The starting design is a 73-residue minibinder that does not settle into any reliable position on its target, a bacterial DNA-binding protein. All structures and binding effects described here are computed, and none has been measured in a laboratory.

Target: MFTASDIIHSHTRANLLEDGDLVDVSALAREAGFKMPVAVTRAVWADCVAWSQDDTKRKHVPQDEQGRLWDVLFMARNFAARGGDANRVPFALHRVPREGRGHQARIVTLHMHIGPGDDAEPVITIMQPTED

Starting design: MDDEFEFLFDALARILRRYPHLVPSFRLTFLNFMFSIFSARRDDDFDDDFYIRHLKIFIRFFRRKIKEKLEKR

Modelled complex:
Amino acid sequence: MFTASDIIHSHTRANLLEDGDLVDVSALAREAGFKMPVAVTRAVWADCVAWSQDDTKRKHVPQDEQGRLWDVLFMARNFAARGGDANRVPFALHRVPREGRGHQARIVTLHMHIGPGDDAEPVITIMQPTED
Amino acid sequence: MDDEFEFLFDALARILRRYPHLVPSFRLTFLNFMFSIFSARRDDDFDDDFYIRHLKIFIRFFRRKIKEKLEKR
């Protein structure tokens, strides 16, 4: 038997935000010039945004999550202006990887998807190229 | 326009001299900023006001980070 509760809980943007599969970044995104809600996937957060004091010690370079998130949002906004009518726009940025031993900035490609939210409003999701 | 850029860079330089631990984060953000400029040049997508506005936001962002760290002491 197929219930409305099963559908609502497993697929809504609200549920993804509640479960932590998406991280709402709209406050800083508004400062970067976005006019609609913005979220990043957990995978993007882990790779491009998350940074602890232990990471600074291990990598010998200070970083912080707000600065790393700013770089993601600024580059996404910059590349969005070039996407035209596309609803999935690739963009790139340099970030210091959390993994490995090196402290050098390395380029990574991400995708920005523009689509309907739960109330049909336009929303943005920043994701890795392999994500849906 | 030129005076506004000079004022912003001078303010940023003073901040970074006072708080040198922010230099690595600034260098990376500046690298991405320059990357965005060079990536956009062939498309003619942005004017000088776009980049000046983003530099202003970036400097305000660093001033906010400094205020936050001072309040934690």
């Amino acid at each position: 038997m197929f219930t409305a509760s099963d559908i609502i809980h497993s697929h809504t943007r609200a549920n993804l935000l509640e479960d932590g599969d998406l991280v709402d970044v709209s406050a800083l995104a508004r400062e970067a010039g976005f006019k609609m809600p913005v979220a990043v996937t957990r995978a993007v957060w882990a790779d491009c945004v998350a940074w602890s004091q232990d990471d600074t010690k291990r990598k010998h370079v200070p970083q912080d999550e707000q600065g790393r998130l700013w770089d993601v949002l600024f580059m996404a906004r910059n590349f969005a202006a070039r996407g035209g009518d596309a609803n999935r726009v690739p963009f790139a940025l340099h970030r210091v990887p959390r993994e490995g031993r090196g402290h050098q900035a390395r380029i990574v490609t991400l995708h920005m998807h523009i689509g309907p939210g739960d109330d049909a409003e336009p929303v943005i999701t920043i994701m890795q190229p392999t994500e849906d | 326009m030129d005076d506004e850029f000079e004022f912003l860079f001078d303010a940023l330089a003073r901040i970074l001299r006072r708080y040198p631990h922010l230099v690595p984060s600034f260098r990376l953000t500046f690298l991405n900023f320059m990357f965005s400029i060079f990536s956009a040049r062939r498309d003619d997508d942005f004017d000088d006001d776009f980049y000046i506005r983003h530099l202003k936001i970036f400097i305000r962002f660093f001033r906010r980070k400094i205020k936050e760290k001072l309040e934690k002491r």

H54N, in the binder's third helix, comes out ahead in the prediction and becomes the best design so far. The binder now has a defined pose, with N54 resting on target F74 and hydrogen-bonding to target N78. The compact amide may fit this spot better than a histidine ring.

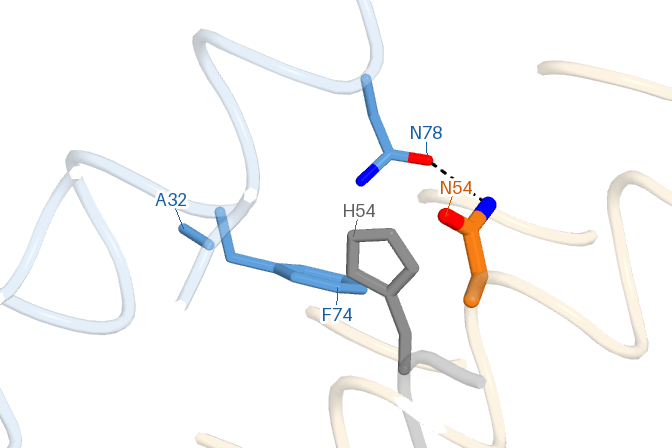
H54N near target A32, F74 and N78, with the old side chain gray, the new one orange and target residues blue. The close-ups each come from a single predicted structure, whose polar contacts are dashed; the text follows the consensus of the predictions, so the two can differ.

F61Y, on the same helix, leaves predicted affinity about level and is not kept. Either ring lies against target L28 and W70, and the added hydroxyl finds no partner.

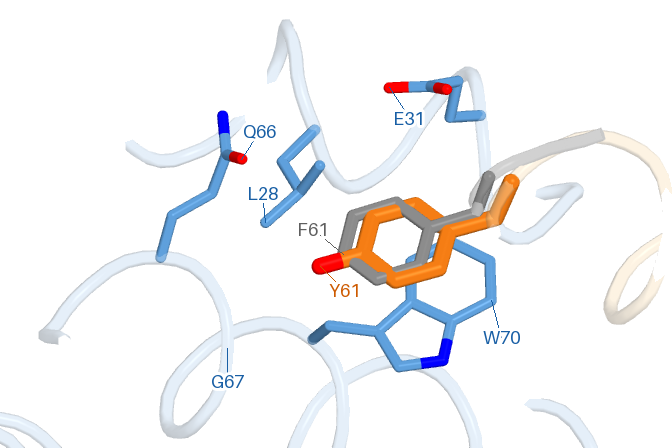
F61Y among target L28, E31, Q66 and W70.

F35H+N54L brings a large predicted loss and is dropped. Binder F35, in the second helix, had been seated among target M75, A92, H94 and I107, and the mutant has no dependable pose. A polar ring may suit that largely hydrophobic patch poorly, and leucine cannot hydrogen-bond to target N78, so either edit could be responsible.

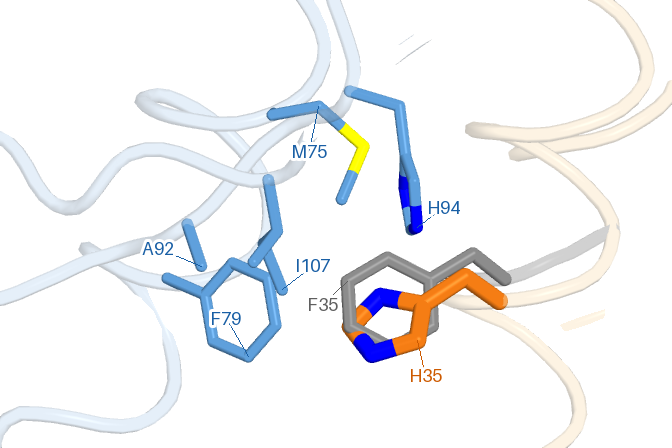
F35H with target M75, A92, H94 and I107.

With N32H, predicted affinity falls sharply, and the edit is discarded. The binder's asparagine had touched target M75 and hydrogen-bonded to target D71 and H94, including the backbone of H94. Histidine leaves the pose uncertain, probably because its ring cannot reproduce the amide's geometry.

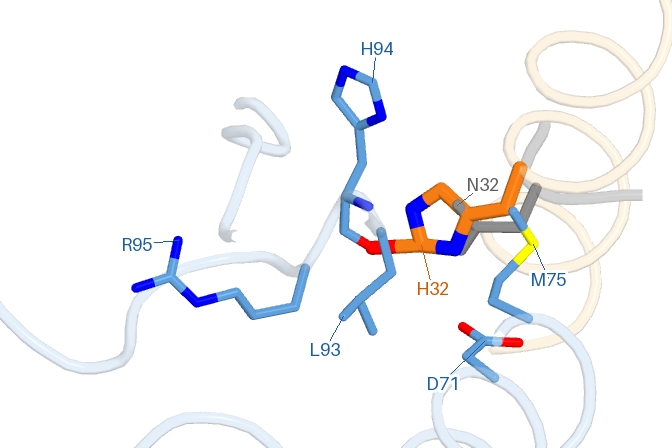
N32H beside target D71, M75 and H94.

L28Y gives a predicted gain and is carried forward. The leucine, in the second helix, lay on target H94 and R95. Tyrosine instead reaches target V61, V96 and A105 and hydrogen-bonds to the backbone of target H103. A ring for the hydrophobic loop residues and a hydroxyl for the backbone apparently outweigh the loss of a hydrogen bond from binder N32 to target H94.

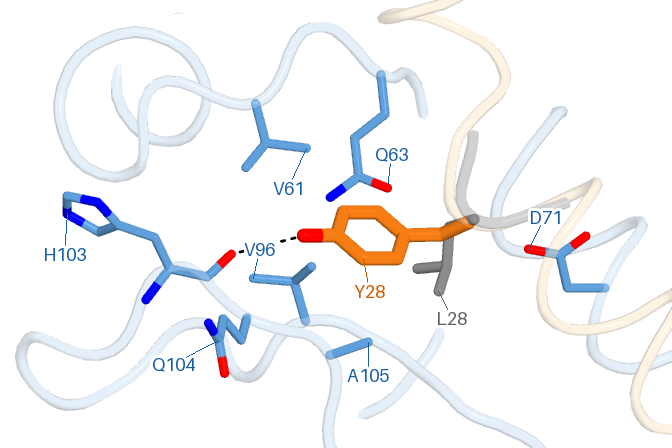
L28Y with target V61, V96, H103 and A105.

S36A falls behind in the prediction, so serine stays. Both side chains touch target M75 and N78. The alanine's backbone gains a hydrogen bond to target R82 while binder S39 loses its own, an exchange that does not clearly explain the result.

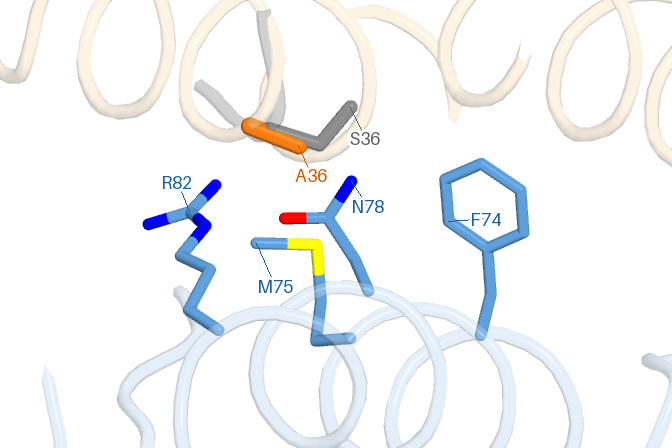
S36A near target M75, N78 and R82.

Predicted affinity rises with K65R, which is retained. This third-helix position keeps its salt bridge to target D64 and trades a hydrogen bond to target Q66 for packing against it, while binder R64 picks up a hydrogen bond to Q66. Arginine's broad, flat end may serve both target residues at once.

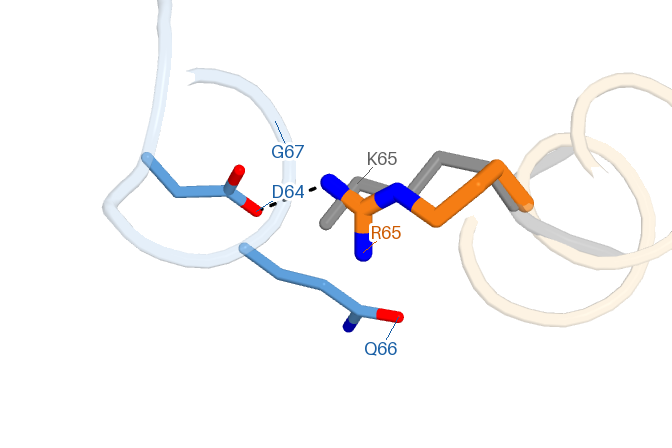
K65R beside target D64 and Q66.

S25L+S39V+F58Q comes out ahead in the prediction, and all three edits are kept. Binder L25 lies against target P62 and Q63, where serine only grazed P62. Binder V39 gives up the hydrogen bond to target R82, which now forms a salt bridge with binder D43 and touches binder D45. Binder Q58 preserves the contact with target F74 and adds packing and a hydrogen bond to target W70. The edits' shares cannot be separated.

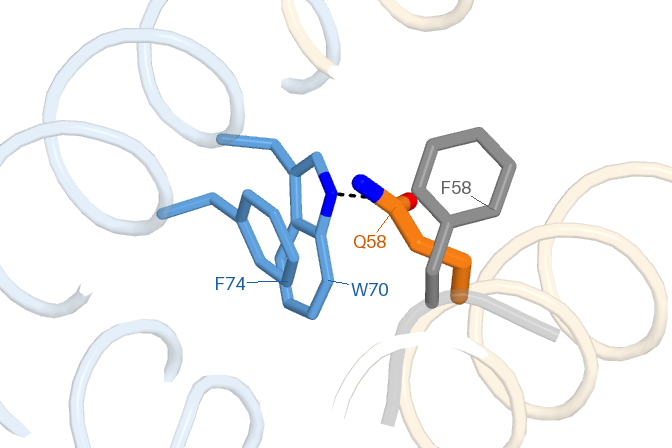
F58Q against target W70 and F74.

S36A+F61H+E68A produces a predicted loss and is set aside. Binder A36 still touches target M75, binder H61 keeps target W70 but loses target Q66, and binder A68 lacks the glutamate's faint contact with Q66. The hydrogen bond from binder R64 to Q66 also disappears. S36A is a suspect, given its earlier result alone.

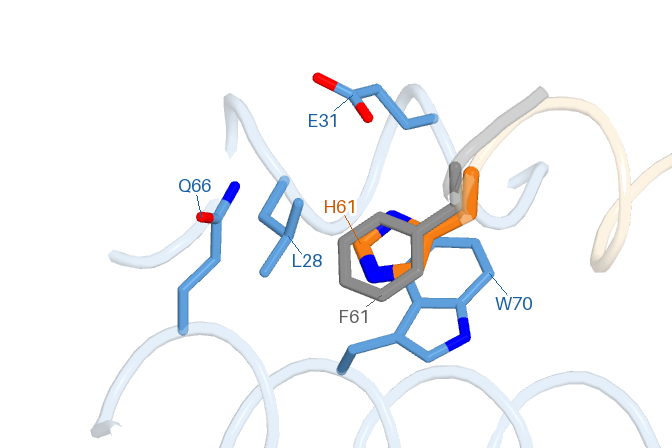
F61H with target L28, Q66 and W70.

R53Y makes no clear difference to the prediction and is not adopted. It removes a positive charge near target R77, but the tyrosine only brushes target A32 and G33, and binder R64 stops packing against target E31. Any relief from repulsion seems small or offset.

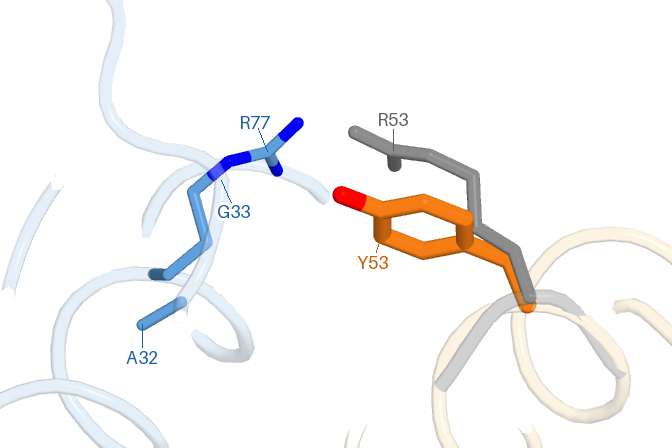
R53Y near target A32, G33 and R77.

Predicted affinity holds steady with K69R, so lysine remains. Both form a salt bridge with target D64, suggesting that charge matters more than shape this far along the third helix.

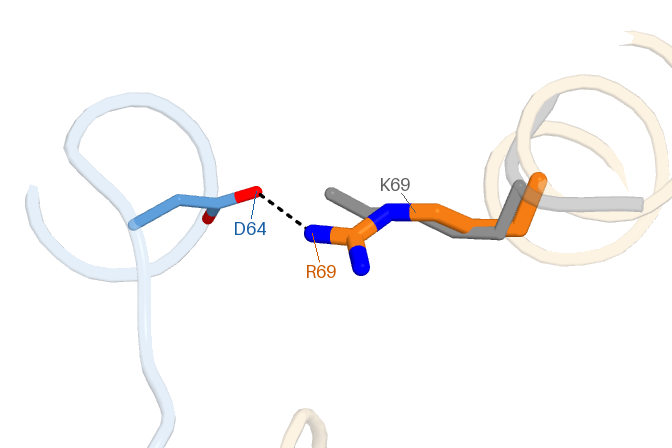
K69R beside target D64.

A40E lands far behind in the prediction and is rejected. The alanine, in the second helix, was only just in contact with target R82. Glutamate might seem a natural partner, yet it merely skims target F79 and R82, and binder D45 loses its packing and salt bridge with R82. The longer acid may crowd or repel the existing partner without replacing it.

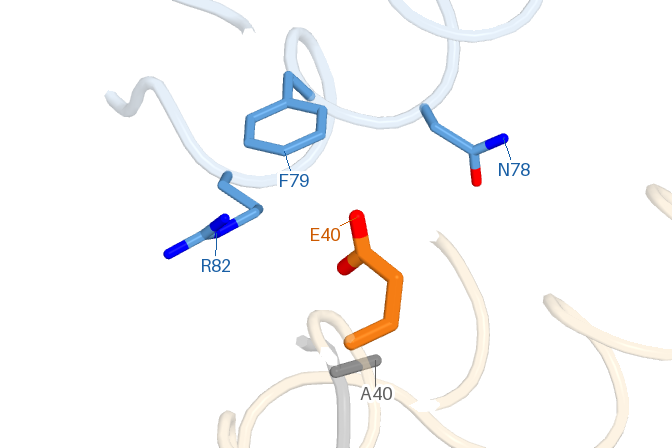
A40E near target N78, F79 and R82.

L31N+D45E+F50L is about even in the prediction, and the best design so far stands. Binder N31 lacks the leucine's contact with target H94, while E45, in the binder's loop, maintains the salt bridge to target R82. Binder L50 keeps target A81 but loses target N78, as does the hydrogen bond from binder N54. These contacts look dispensable here, though the edits could mask one another.

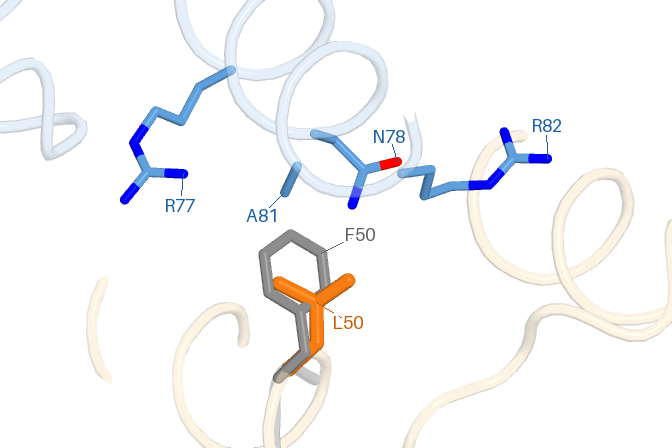
F50L with target N78, A81 and R82.

For F33W+Y51F, predicted affinity rises, and the pair is carried forward. Binder W33, in the second helix, sits on target F74 as the phenylalanine did. Binder F51 has no lasting target contact, where tyrosine grazed target N78. Nearby, binder N32 gains packing on target D71 and binder S36 on target F79, though a few other contacts slip away. The larger ring may reseat the helix, but this mutant does not isolate it.

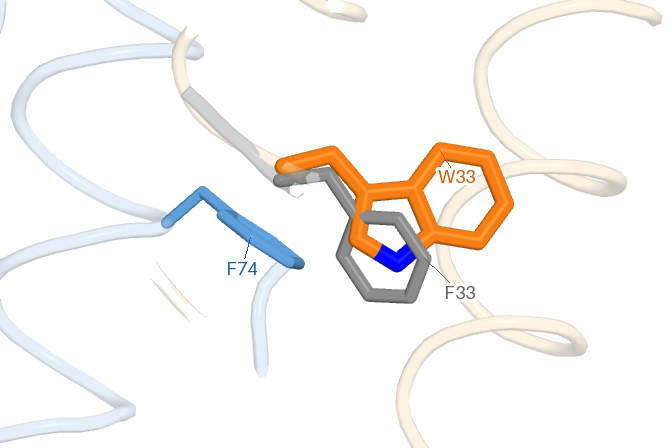
F33W against target F74.

Y28R comes out behind in the prediction, and tyrosine is retained. Arginine leaves target V61, V96 and A105 for a salt bridge with target D71 and hydrogen bonds to target Q63 and the backbone of target G67. Since leucine did not reach that hydrophobic patch either, covering it seems to be tyrosine's advantage.

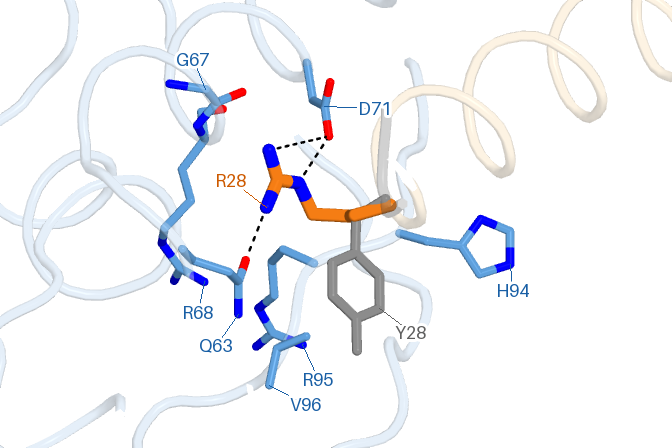
Y28R with target Q63, G67, R68 and D71.

W33F, which undoes one edit of the earlier pair, gives a predicted loss and is not kept. The smaller ring still meets target F74, but binder S36 comes away from target F79. This isolates a benefit from tryptophan, plausibly through its bulk and the seating of the helix.

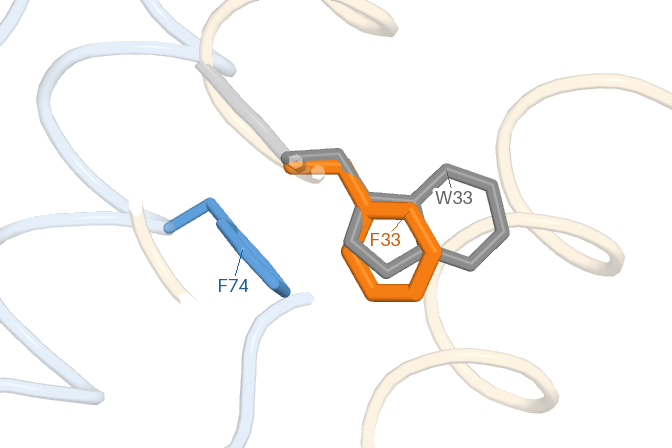
W33F beside target F74.

F61H alone leaves the prediction essentially unchanged, so phenylalanine stays. Histidine holds on to target W70 and lets go of target L28. With tyrosine also tolerated, a ring against W70 appears sufficient, and the earlier loss with S36A+F61H+E68A more likely came from the other edits or the combination.

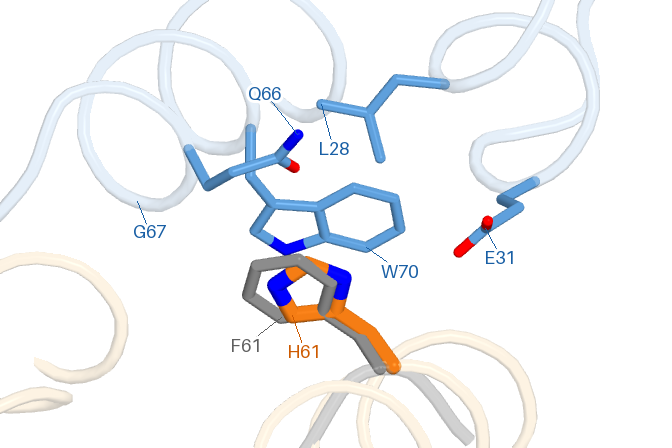
F61H among target L28, E31, Q66 and W70.

Predicted affinity falls steeply with L31I, which is discarded. Isoleucine still touches target H94, but the pose moves: binder N32 loses its hydrogen bond and packing with target D71, and binder S36 leaves target F79. Asparagine was tolerated here within a triple mutant, so the likely problem is isoleucine's branching next to the helix backbone.

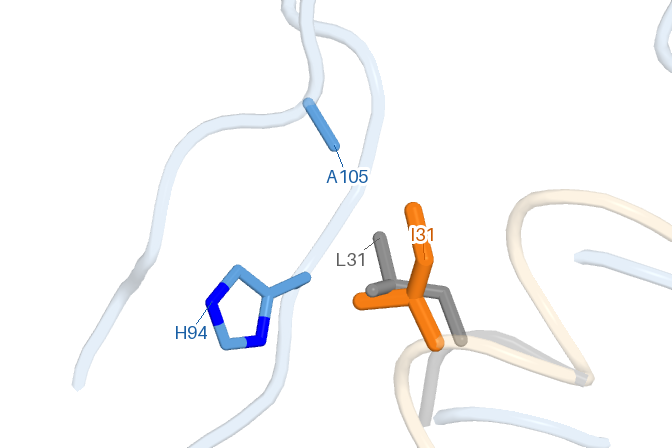
L31I near target H94 and A105.

D45N+Q58A+K69E shows a large predicted loss and is not taken up. Binder N45 cannot keep the salt bridge to target R82. Binder A58 still touches target F74 but loses both packing and hydrogen bonding with target W70. Binder E69 sets a negative charge beside target D64 in place of a salt bridge. Each could hurt, and none can be singled out.

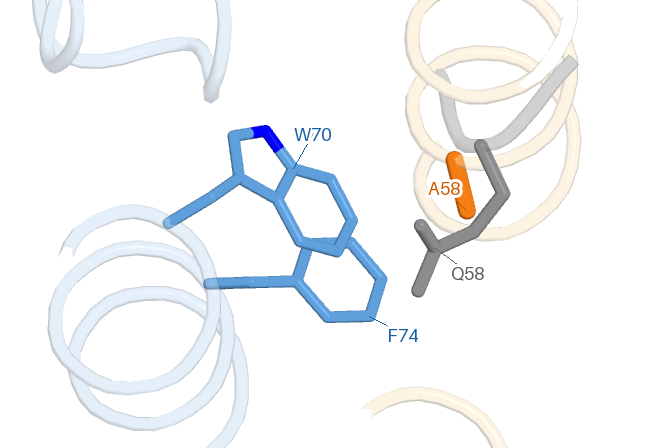
Q58A with target W70 and F74.

The best design overall carries S25L+L28Y+F33W+S39V+Y51F+H54N+F58Q+K65R. It comes out far ahead of the start in the prediction, with a confidently modelled interface.

Final design: MDDEFEFLFDALARILRRYPHLVPLFRYTFLNWMFSIFVARRDDDFDDDFFIRNLKIQIRFFRRRIKEKLEKR

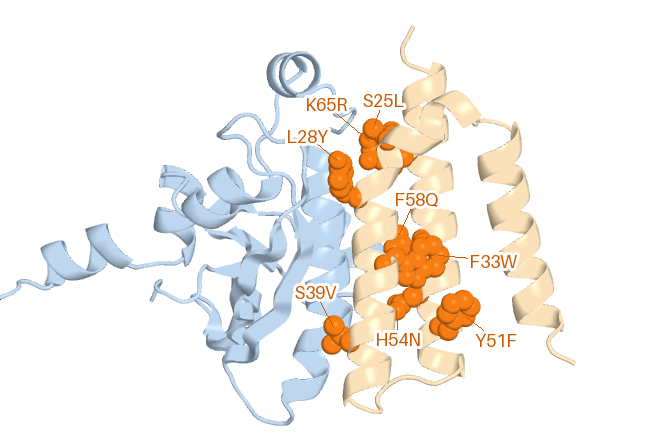
The whole final complex, with the target pale blue, the binder pale orange and the side chains that differ from the start as orange spheres.

The predictions favor a binder that lays two helices around target W70, D71, F74 and M75. On the binder's second helix, they favor tyrosine at 28 for target V61, V96, A105 and the H103 backbone, asparagine at 32 for target D71 and H94, tryptophan at 33 on target F74, and serine over alanine at 36. Binder F35 covers the patch around target M75 and I107 and is prudent to keep, although it was never changed alone.

On the third helix, they favor asparagine at 54 beside target F74 and N78, and accept several rings at 61 against target W70. Binder Q58 also engages W70, with support only from combined edits. At the edges, the favored design pairs opposite charges: binder D43 and D45 with target R82, binder R64 with target E31, and binder R65 and K69 with target D64. Arginine is preferred at 65, while either base serves at 69.

The predictions argue against histidine at binder position 32, isoleucine at 31, glutamate at 40 and arginine at 28. They also disfavor stripping the partners from target R82, W70 and D64 together. Adding a charge near an opposite one is not enough here, and seems to cost most when it displaces a contact already in place.